The binder covered a largely acidic surface of PurS, a subunit of phosphoribosylformylglycinamidine synthase. The site took in a glutamate-rich helix, a neighbouring strand and a few loop residues.

Target sequence: MTAFTATVTVRLKRGVLDPEAETTQRSLERLGFDLNDLRSADVFELDLDADSAEDAAERAEEMAERLLANPTIHDYDIEVTDAE

Starting antibody Fv: VH: QVQLTESGPGLVAPSQSLSITCTVSGFSHSNRRAHWVRQPPGKGLEWLVVIGALGRAYYNSALKSRLSISKDNSKSQVFLKMNSLQTDDTAMYYCARGYVMHYWGQGTTLTVSS VL: DIELTQSPATLSVTPGDSVSLSCRASQSIDDYLHWYQQKSHESPRLLIKYVMNLESGIPSRFSGSGSGTDFTLSINSVETEDFGMYFCQQNYNGKLTFGGGTKLEIK

Predicted complex (target, then binder):
């Protein structure tokens, strides 16, 4: 087994309401910053041991499926790097 | 809204090859796991192949010698190729996405007939 | 390969009945068992993932149970919209399989 870092980035799907992002954008506009849109994401960096980068990615996919994301309202992406 | 759209040739002669494309919209990034599943008329679902985020593929053992899968993340597309078609390959072909298949396309019909 | 055997093949019921559909795996698959519904002329729809976790938007009359090799999908008080095919599916070892399906039809 080798050490990997799997990075899971979780975002709301297009068309899903994000009141916190809307509030944040309005606050920035009041401070004088012009924006066309604002979106945010949660990023999870997972340090894990696996037999390969592909195995690490599959484990991270399952973690996202079971807990880190709600597939109804979220998109997620996975990147894997060697931690060594 | 996540939407998946399959496109393919519709009618193909035996011994020729199938090439079908799944186009995905509504995701921010398109490297998520993708599957192909088929359903012969009046029959059940048969899983064919999956391609993972890093490009590893797992194949239905009985069909592996005739199948290949690839993707183009920049175009949000997944491709299925199937060689040496026979009449019993006639089916509805679906693409599906997710570690568990949350998203399904409408399917595209393939008829293999002389 | 892991085989999934669904029974019965066909289940004829009257709206309002409660039913149970069986899925048996040829080896233990822990909780890597998911249920799909397919109505006539439609694509499959995920109902339940990981044995008992109901997908968003699926009515609470659907529930799942089991572990290891024996799994059950239950429908309390079947409604007319529930008629169609039901498939179980496993993803235990990277290769996926579907069960043969159970047809739920009106008596």
């Amino acid at each position: 087994m080798t050490a990997f870092t799997a990075t899971v980035t979780v975002r709301l799907k297009r068309g899903v309401l994000d009141p916190e992002a809307e509030t944040t954008q309005r606050s920035l506009e009041r401070l004088g910053f012009d924006l066309n849109d604002l979106r945010s994401a949660d990023v999870f960096e997972l340090d894990l041991d696996a037999d390969s980068a592909e195995d690490a990615a599959e484990r991270a996919e399952e973690m996202a499926e079971r807990l880190l994301a709600n597939p109804t309202i979220h998109d997620y992406d996975i990147e894997v790097t060697d931690a060594e | 809204q996540v939407q998946l759209t399959e496109s393919g040739p519709g009618l193909v002669a035996p011994s020729q090859s199938l090439s079908i494309t799944c186009t995905v919209s509504g995701f921010s990034h398109s490297n998520r796991r993708a599957h192909w599943v088929r359903q012969p008329p009046g029959k059940g679902l048969e899983w064919l192949v999956v391609i993972g985020a890093l490009g590893r593929a797992y194949y239905n053992s009985a069909l592996k010698s005739r199948l290949s899968i690839s993707k183009d993340n920049s175009k949000s597309q997944v491709f299925l190729k199937m060689n040496s078609l026979q009449t019993d390959d006639t089916a509805m072909y679906y693409c599906a996405r997710g570690y568990v298949m949350h998203y399904w396309g409408q399917g595209t019909t393939l008829t293999v007939s002389s | 390969d892991i085989e999934l055997t669904q029974s019965p093949a066909t289940l004829s019921v009257t709206p309002g009945d409660s039913v149970s559909l069986s899925c048996r795996a040829s080896q233990s698959i822990d909780d890597y068992l998911h249920w799909y519904q397919q109505k006539s002329h439609e694509s499959p729809r995920l109902l339940i993932k990981y044995v008992m976790n109901l997908e968003s938007g699926i009515p609470s009359r659907f529930s799942g149970s089991g572990s290891g090799t024996d799994f059950t999908l239950s429908i309390n008080s079947v409604e007319t919209e529930d008629f169609g095919m039901y498939f179980c599916q496993q993803n235990y070892n990277g290769k996926l399989t579907f069960g043969g399906g159970t047809k739920l039809e009106i008596k």

All structures and outcomes here were computed, and none was tested at the bench. Numbering runs sequentially along each chain, not by an antibody scheme. Binder residues carry VH or VL, and each design was built on the best so far, the incumbent.

## Design 1: VH A53I

VH A53, in CDR-H2, had no consistent contact with the target. The VH A53I variant showed better predicted binding and became the incumbent. The isoleucine rested against target A57, E61 and I78, so it probably filled space between helix and strand that alanine could not reach.

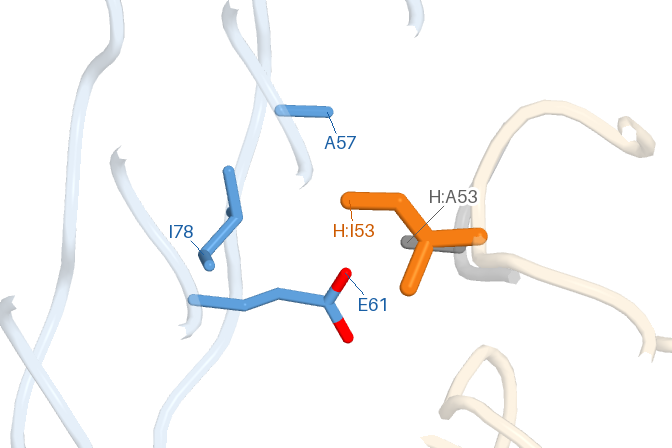
VH A53I with target A57, E61 and I78, showing the old side chain in gray, the new in orange and target residues in blue. Only one of the repeated predictions is pictured each time, with dashes for its possible hydrogen bonds; the description keeps to bonds found in a majority of the models.

## Design 2: VH S28N, R32Y; VL Y50R, S56P

In CDR-H1, VH S28 grazed target D75 and D77, and VH R32 lay against target Y76. In CDR-L2, VL Y50 covered target E65 and R66, and VL S56 met target T72. With these four edits, the binder was predicted to bind far less avidly, and the incumbent stayed. No reliable pose emerged. An arginine facing target R66 may have been repelled, but no edit was isolated.

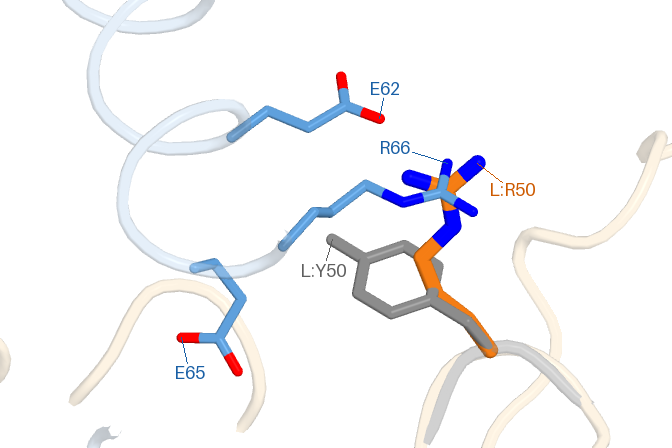
VL Y50R, overlaid on the earlier pose, with target E62, E65 and R66.

## Design 3: VH G26R, S28M; VL D31S, Y32S

VH G26 and S28 skimmed the target strand around D75. In CDR-L1, VL D31 formed a salt bridge with target R66, while VL Y32 leaned on target E62 and hydrogen-bonded to it. Taken together, the edits worsened modelled binding severely and were dropped. The binder could not be placed with confidence, though serines were plausibly too short to keep the CDR-L1 contacts.

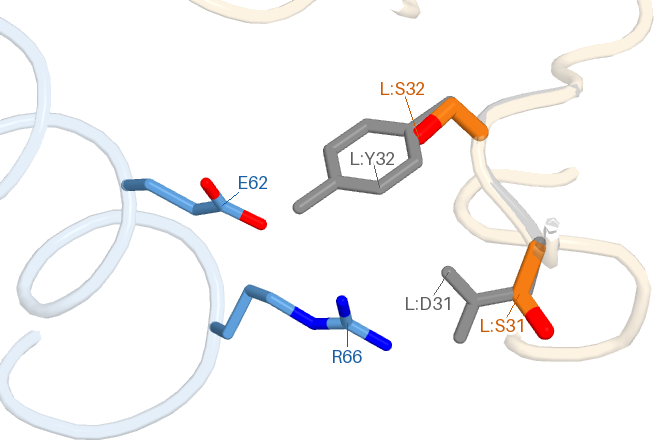
VL D31S and Y32S, overlaid on the earlier pose, with target E62 and R66.

## Design 4: VH Y58R

VH Y58, in CDR-H2, touched target E58 and hydrogen-bonded to it. The VH Y58R variant's predicted grip was about as tight as before, so the incumbent stood. Arginine formed salt bridges with target D55 and E58, and VH R33 also reached that glutamate. Hydrogen bonds from VH R56 to target S52 and from VH Y103 to the target P71 backbone disappeared, perhaps cancelling the gain.

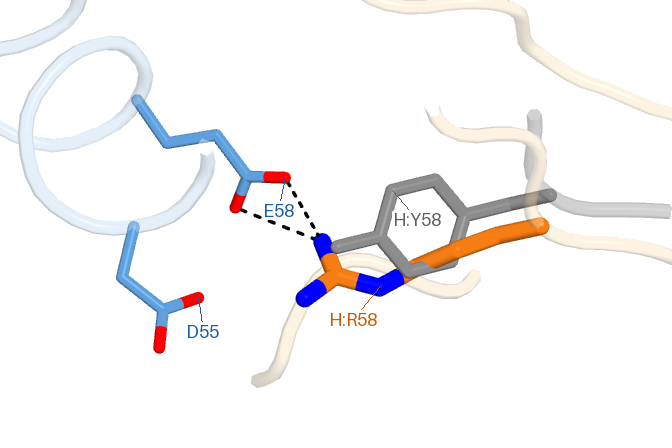
VH Y58R with target D55 and E58.

## Design 5: VL S56Y

VL S56 sat against target T72, in a loop. Taking on VL S56Y brought essentially no change in computed binding, and the edit was set aside. Tyrosine met the same threonine, its ring apparently finding nothing more to hold.

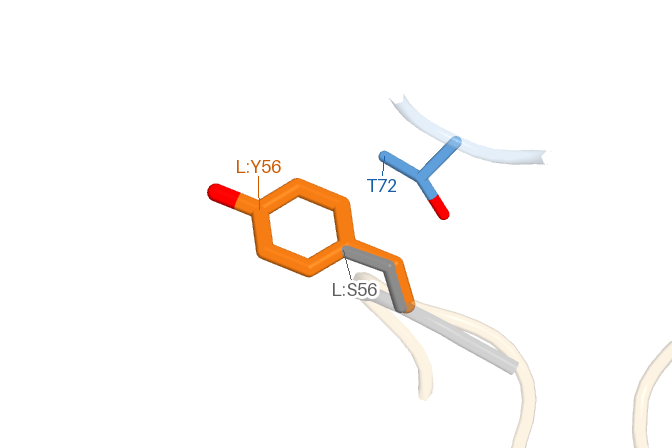
VL S56Y with target T72.

## Design 6: VL D31S

This edit replaced only VL D31, the salt-bridge partner of target R66. The variant showed far poorer predicted binding and was rejected. It had no dependable pose, which suggested that the charge pair helped anchor the binder. This edit alone could have accounted for the loss in design 3.

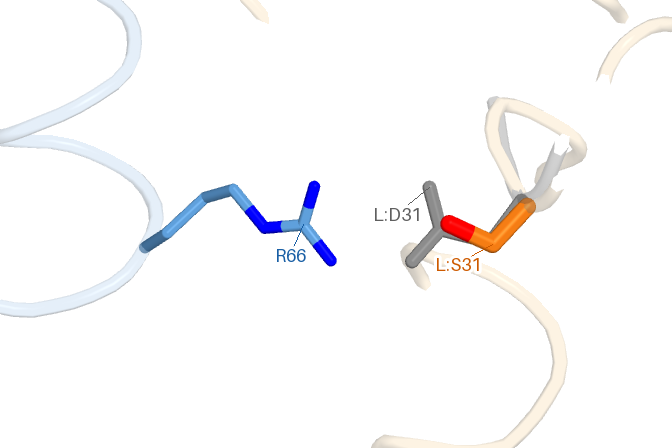
VL D31S, overlaid on the earlier pose, with target R66.

## Design 7: VL D31Q

The same aspartate opposite target R66 became glutamine, which is longer and neutral. With VL D31Q, the binder was expected to bind much less avidly, so aspartate stayed. Glutamine still hydrogen-bonded to target R66. Since both neutral polar replacements fared badly, the negative charge was probably what mattered.

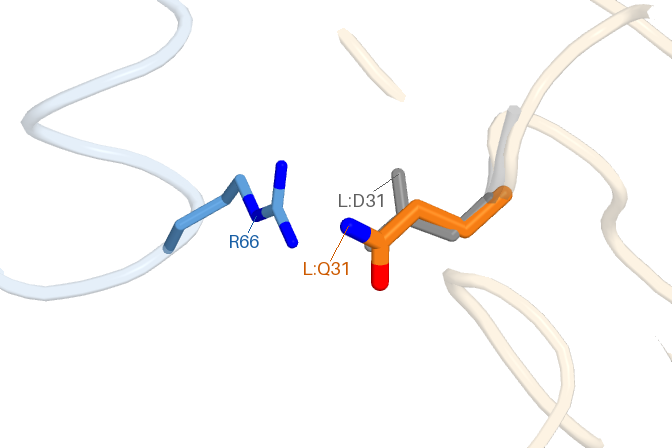
VL D31Q with target R66.

## Design 8: VH Y58R, Y99L; VL S56Y

VH Y99, in CDR-H3, lay across target E61, E62 and E65, while VH Y58 met target E58 and VL S56 met target T72. This trio of edits improved modelled binding, and all were carried forward. Leucine covered the same glutamates, VH R58 paired with target E58, and VL Y56 stayed on target T72, although VH R56 lost its hydrogen bond to target S52. Leucine may have fitted the helix better, given that the other edits were neutral singly, but a joint effect could not be excluded.

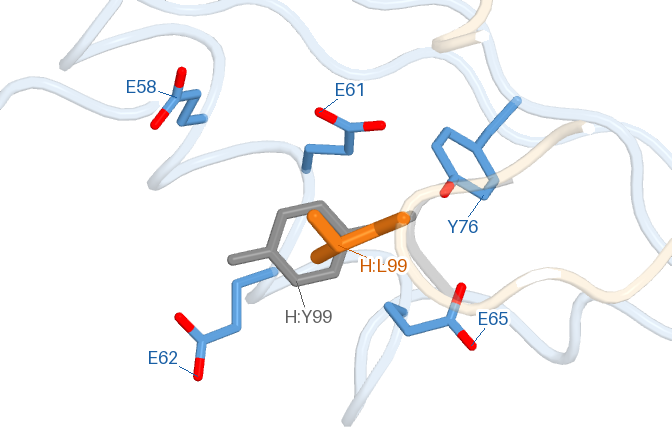
VH Y99L with target E58, E61, E62, E65 and Y76.

## Design 9: VH V100L

VH V100, in CDR-H3, rested on target E65. The VH V100L variant's computed grip was looser, and valine was retained. Leucine touched the same residue, so the contacts did not explain the loss.

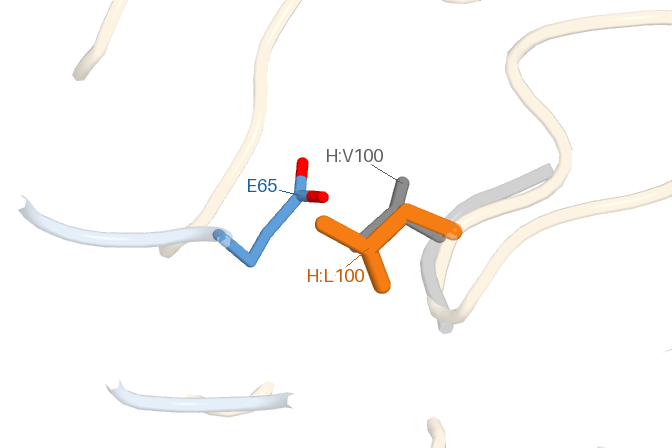
VH V100L with target E65.

## Design 10: VH V100R, Y103W; VL Y32D

VH V100 touched target E65, VH Y103 hydrogen-bonded to target K13 and the P71 backbone, and VL Y32 bonded to target E62. Taking on these edits caused a large predicted loss of binding, and none was kept. VH R100 met target E65 without a salt bridge, VH W103 only brushed target K13, and VL D32 lost steady contact, although VL Y50 gained a hydrogen bond to target E62. Removing both tyrosine hydroxyls and placing an acid near the acidic helix could each have hurt.

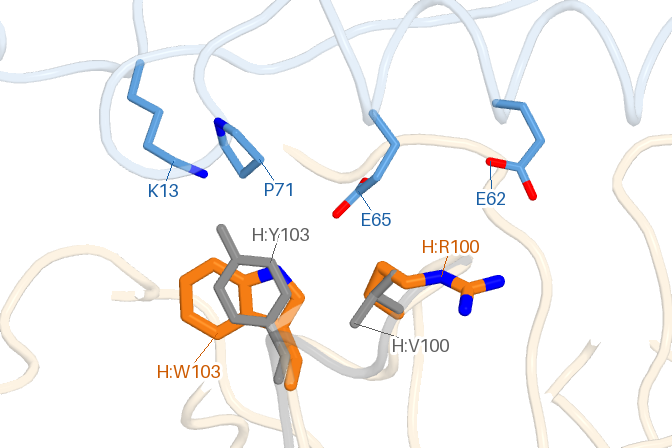
VH V100R and Y103W with target K13, E62, E65 and P71.

## Design 11: VH I53L; VL Y32F, Y50N

In the incumbent, VH I53 contacted target E61 and I78, VL Y32 bonded to target E62, and VL Y50 lay over target E65 and R66. The variant showed much poorer predicted binding and was discarded. VH L53 kept only target I78, VL F32 and N50 made just glancing contacts, and VH R33 lost a salt bridge to target E58. The fit seemed to have loosened in several places at once.

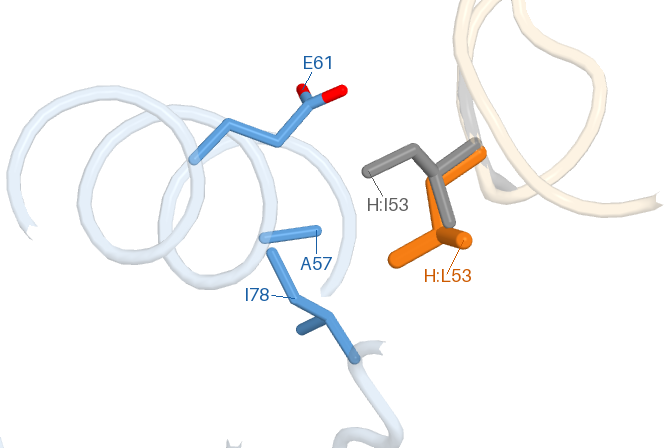
VH I53L with target A57, E61 and I78.

## Design 12: VH R32P, H102Q; VL Y56S

VH R32 paired with target D75 and leaned on Y76. VH H102, in CDR-H3, hydrogen-bonded to target E65 and touched P71, while VL Y56 met target T72. With these edits, the binder was predicted to bind less avidly, and the incumbent held. VL S56 kept its contact, but VH P32 disengaged and VH Q102 merely grazed target P71. VH V100 and VL K49 also lost contacts with target E65, so a weaker hold around that glutamate may have contributed.

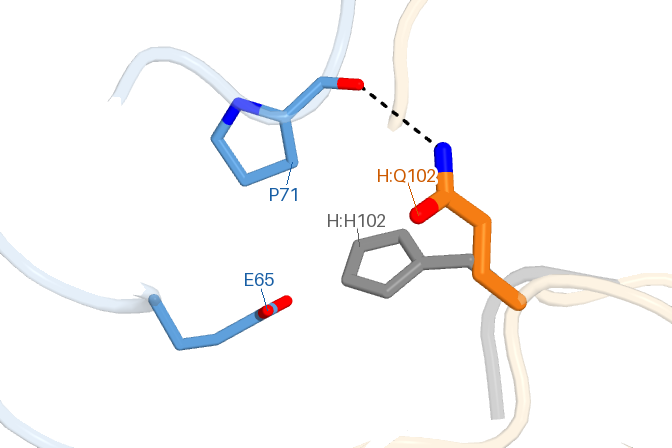
VH H102Q with target E65 and P71.

## Design 13: VH L54W; VL D31V, K49Y, Y56M

VH L54, in CDR-H2, nestled against target A53, E54 and A57. VL D31 paired with target R66, the framework residue VL K49 paired with target E65, and VL Y56 touched target T72. This set worsened computed binding sharply and was dropped. No trustworthy pose was found. Losing the VL D31 charge was a likely cause, which left the other edits hard to judge.

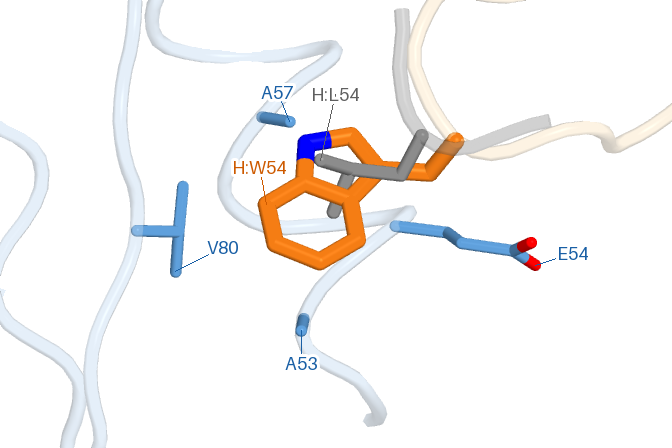
VH L54W with target A53, E54, A57 and V80.

## Design 14: VH S30T, R56S; VL Y32P

VH S30 had no stable contact, VH R56 in CDR-H2 formed salt bridges with target D55 and E58, and VL Y32 bonded to target E62. The variant's modelled grip was far looser, so the incumbent remained. VH S56 hydrogen-bonded to target E54, while VH T30 and VL P32 had no steady partner. New contacts elsewhere, including VH F27 on target D75, apparently could not make up for the missing salt bridges and tyrosine.

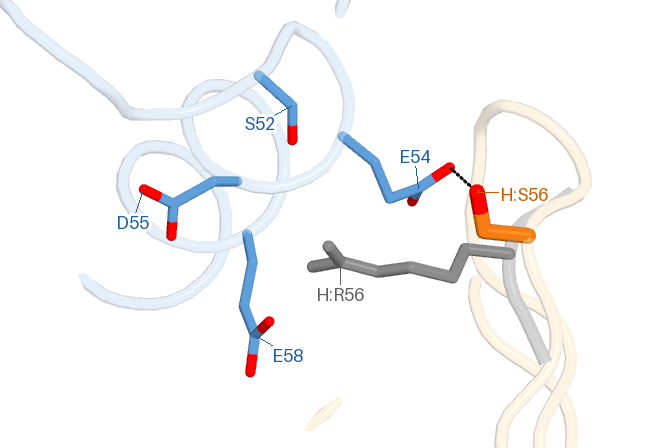
VH R56S with target S52, E54, D55 and E58.

## Design 15: VH H102R

VH H102 lay against target E65 and P71, hydrogen-bonding to the glutamate. Taking on VH H102R left predicted binding about the same, and the incumbent was unchanged. Arginine formed a salt bridge with target E65 and still touched P71, but VL Y50 came off that glutamate, possibly making it an even trade.

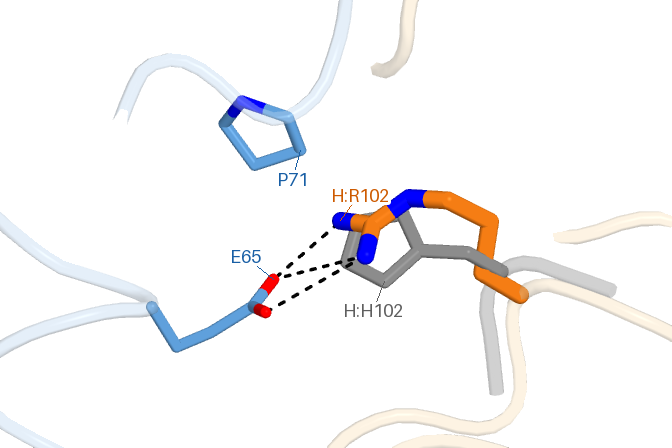
VH H102R with target E65 and P71.

## Design 16: VL Y92K

VL Y92, in CDR-L3, had no lasting contact with the target. The VL Y92K variant showed essentially unchanged computed binding and was not adopted. Lysine found no partner either, presumably lying too far from the acidic surface to help.

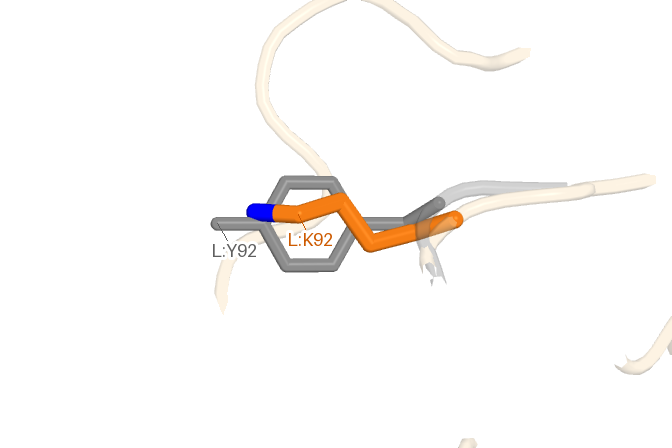
VL Y92K, with no target residue near enough to draw.

## Design 17: VH H29L, A57K, H102R; VL K49Y

VH H29 brushed target D77, VH A57 had no steady contact, and VH H102 and VL K49 both engaged target E65. With these edits, the binder was predicted to bind more avidly, and it became the incumbent. VH R102 now supplied the salt bridge to target E65, VL Y49 lightly touched target P71, and VH L29 and K57 had no regular partners. VH N31 reached target D77 and VH R56 regained target S52, while VH R33 and VL Y50 lost some contacts. VH H102R had been neutral alone, so it may have worked better without a lysine competing for the same glutamate, but the gain could be credited only to the set.

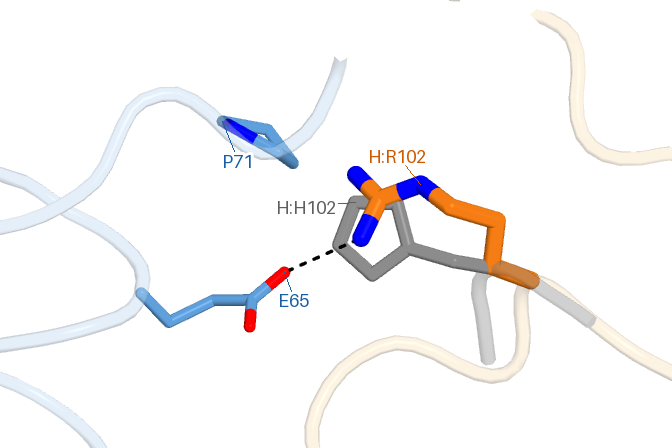
VH H102R with target E65 and P71.

## Design 18: VL Y50I

VL Y50 now lay against target R66. The VL Y50I edit worsened modelled binding, and tyrosine stayed. Isoleucine touched the same arginine, so the contacts gave no clear reason, though an aromatic ring may suit a guanidinium group better.

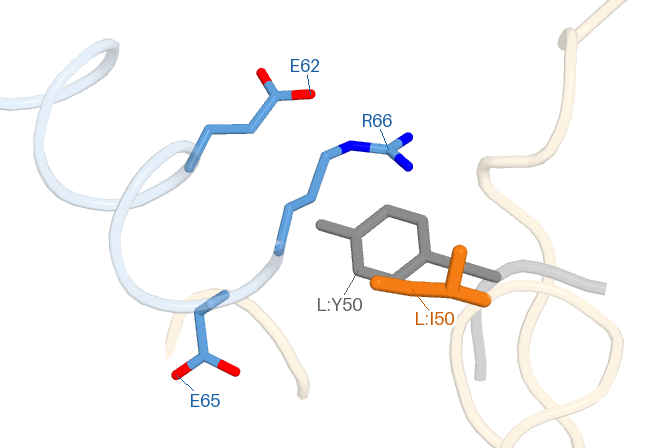
VL Y50I with target E62, E65 and R66.

## What the predictions favored

Design 17 was the best overall, with a confidently modelled interface and far better predicted binding than the start. It carried VH H29L, A53I, A57K, Y58R, Y99L and H102R, plus VL K49Y and S56Y.

Final sequence: VH: QVQLTESGPGLVAPSQSLSITCTVSGFSLSNRRAHWVRQPPGKGLEWLVVIGILGRKRYNSALKSRLSISKDNSKSQVFLKMNSLQTDDTAMYYCARGLVMRYWGQGTTLTVSS VL: DIELTQSPATLSVTPGDSVSLSCRASQSIDDYLHWYQQKSHESPRLLIYYVMNLEYGIPSRFSGSGSGTDFTLSINSVETEDFGMYFCQQNYNGKLTFGGGTKLEIK

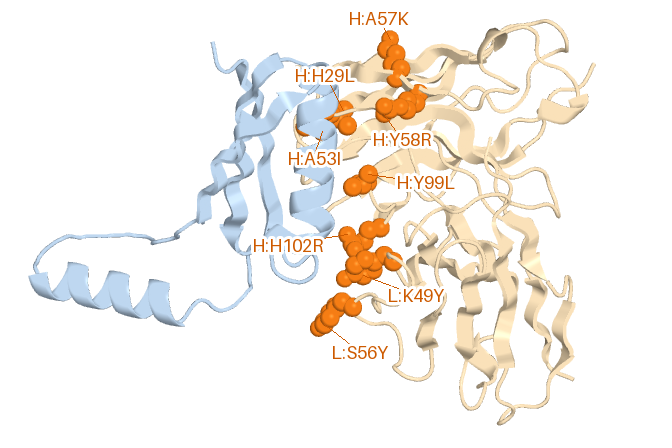
The final complex, with the target in pale blue, the binder in pale orange and side chains changed from the start as orange spheres.

The predictions favored charges matched to local partners. VH R33, R56, R58 and R102 faced target D55, E58, E61 and E65, yet adding a positive residue alone never clearly helped. The best-supported requirement was a negative charge at VL 31, opposite target R66.

They also favored aliphatic side chains of a particular size: isoleucine at VH 53 against target A57 and I78, and valine over leucine at VH 100. Leucines at VH 54 and 99 lay along the helix, though neither was tested alone. Tyrosine was preferred at VL 50 against target R66 and, on evidence from combined edits only, at VL 32 and VH 103, where it hydrogen-bonded to target E62 and K13. VL 56 and 92 tolerated the single edits tried.

The changes to avoid, by these predictions, were neutralizing VL D31, replacing the tyrosines that met target E62 and R66, and assuming that a small aliphatic swap at the interface would be harmless.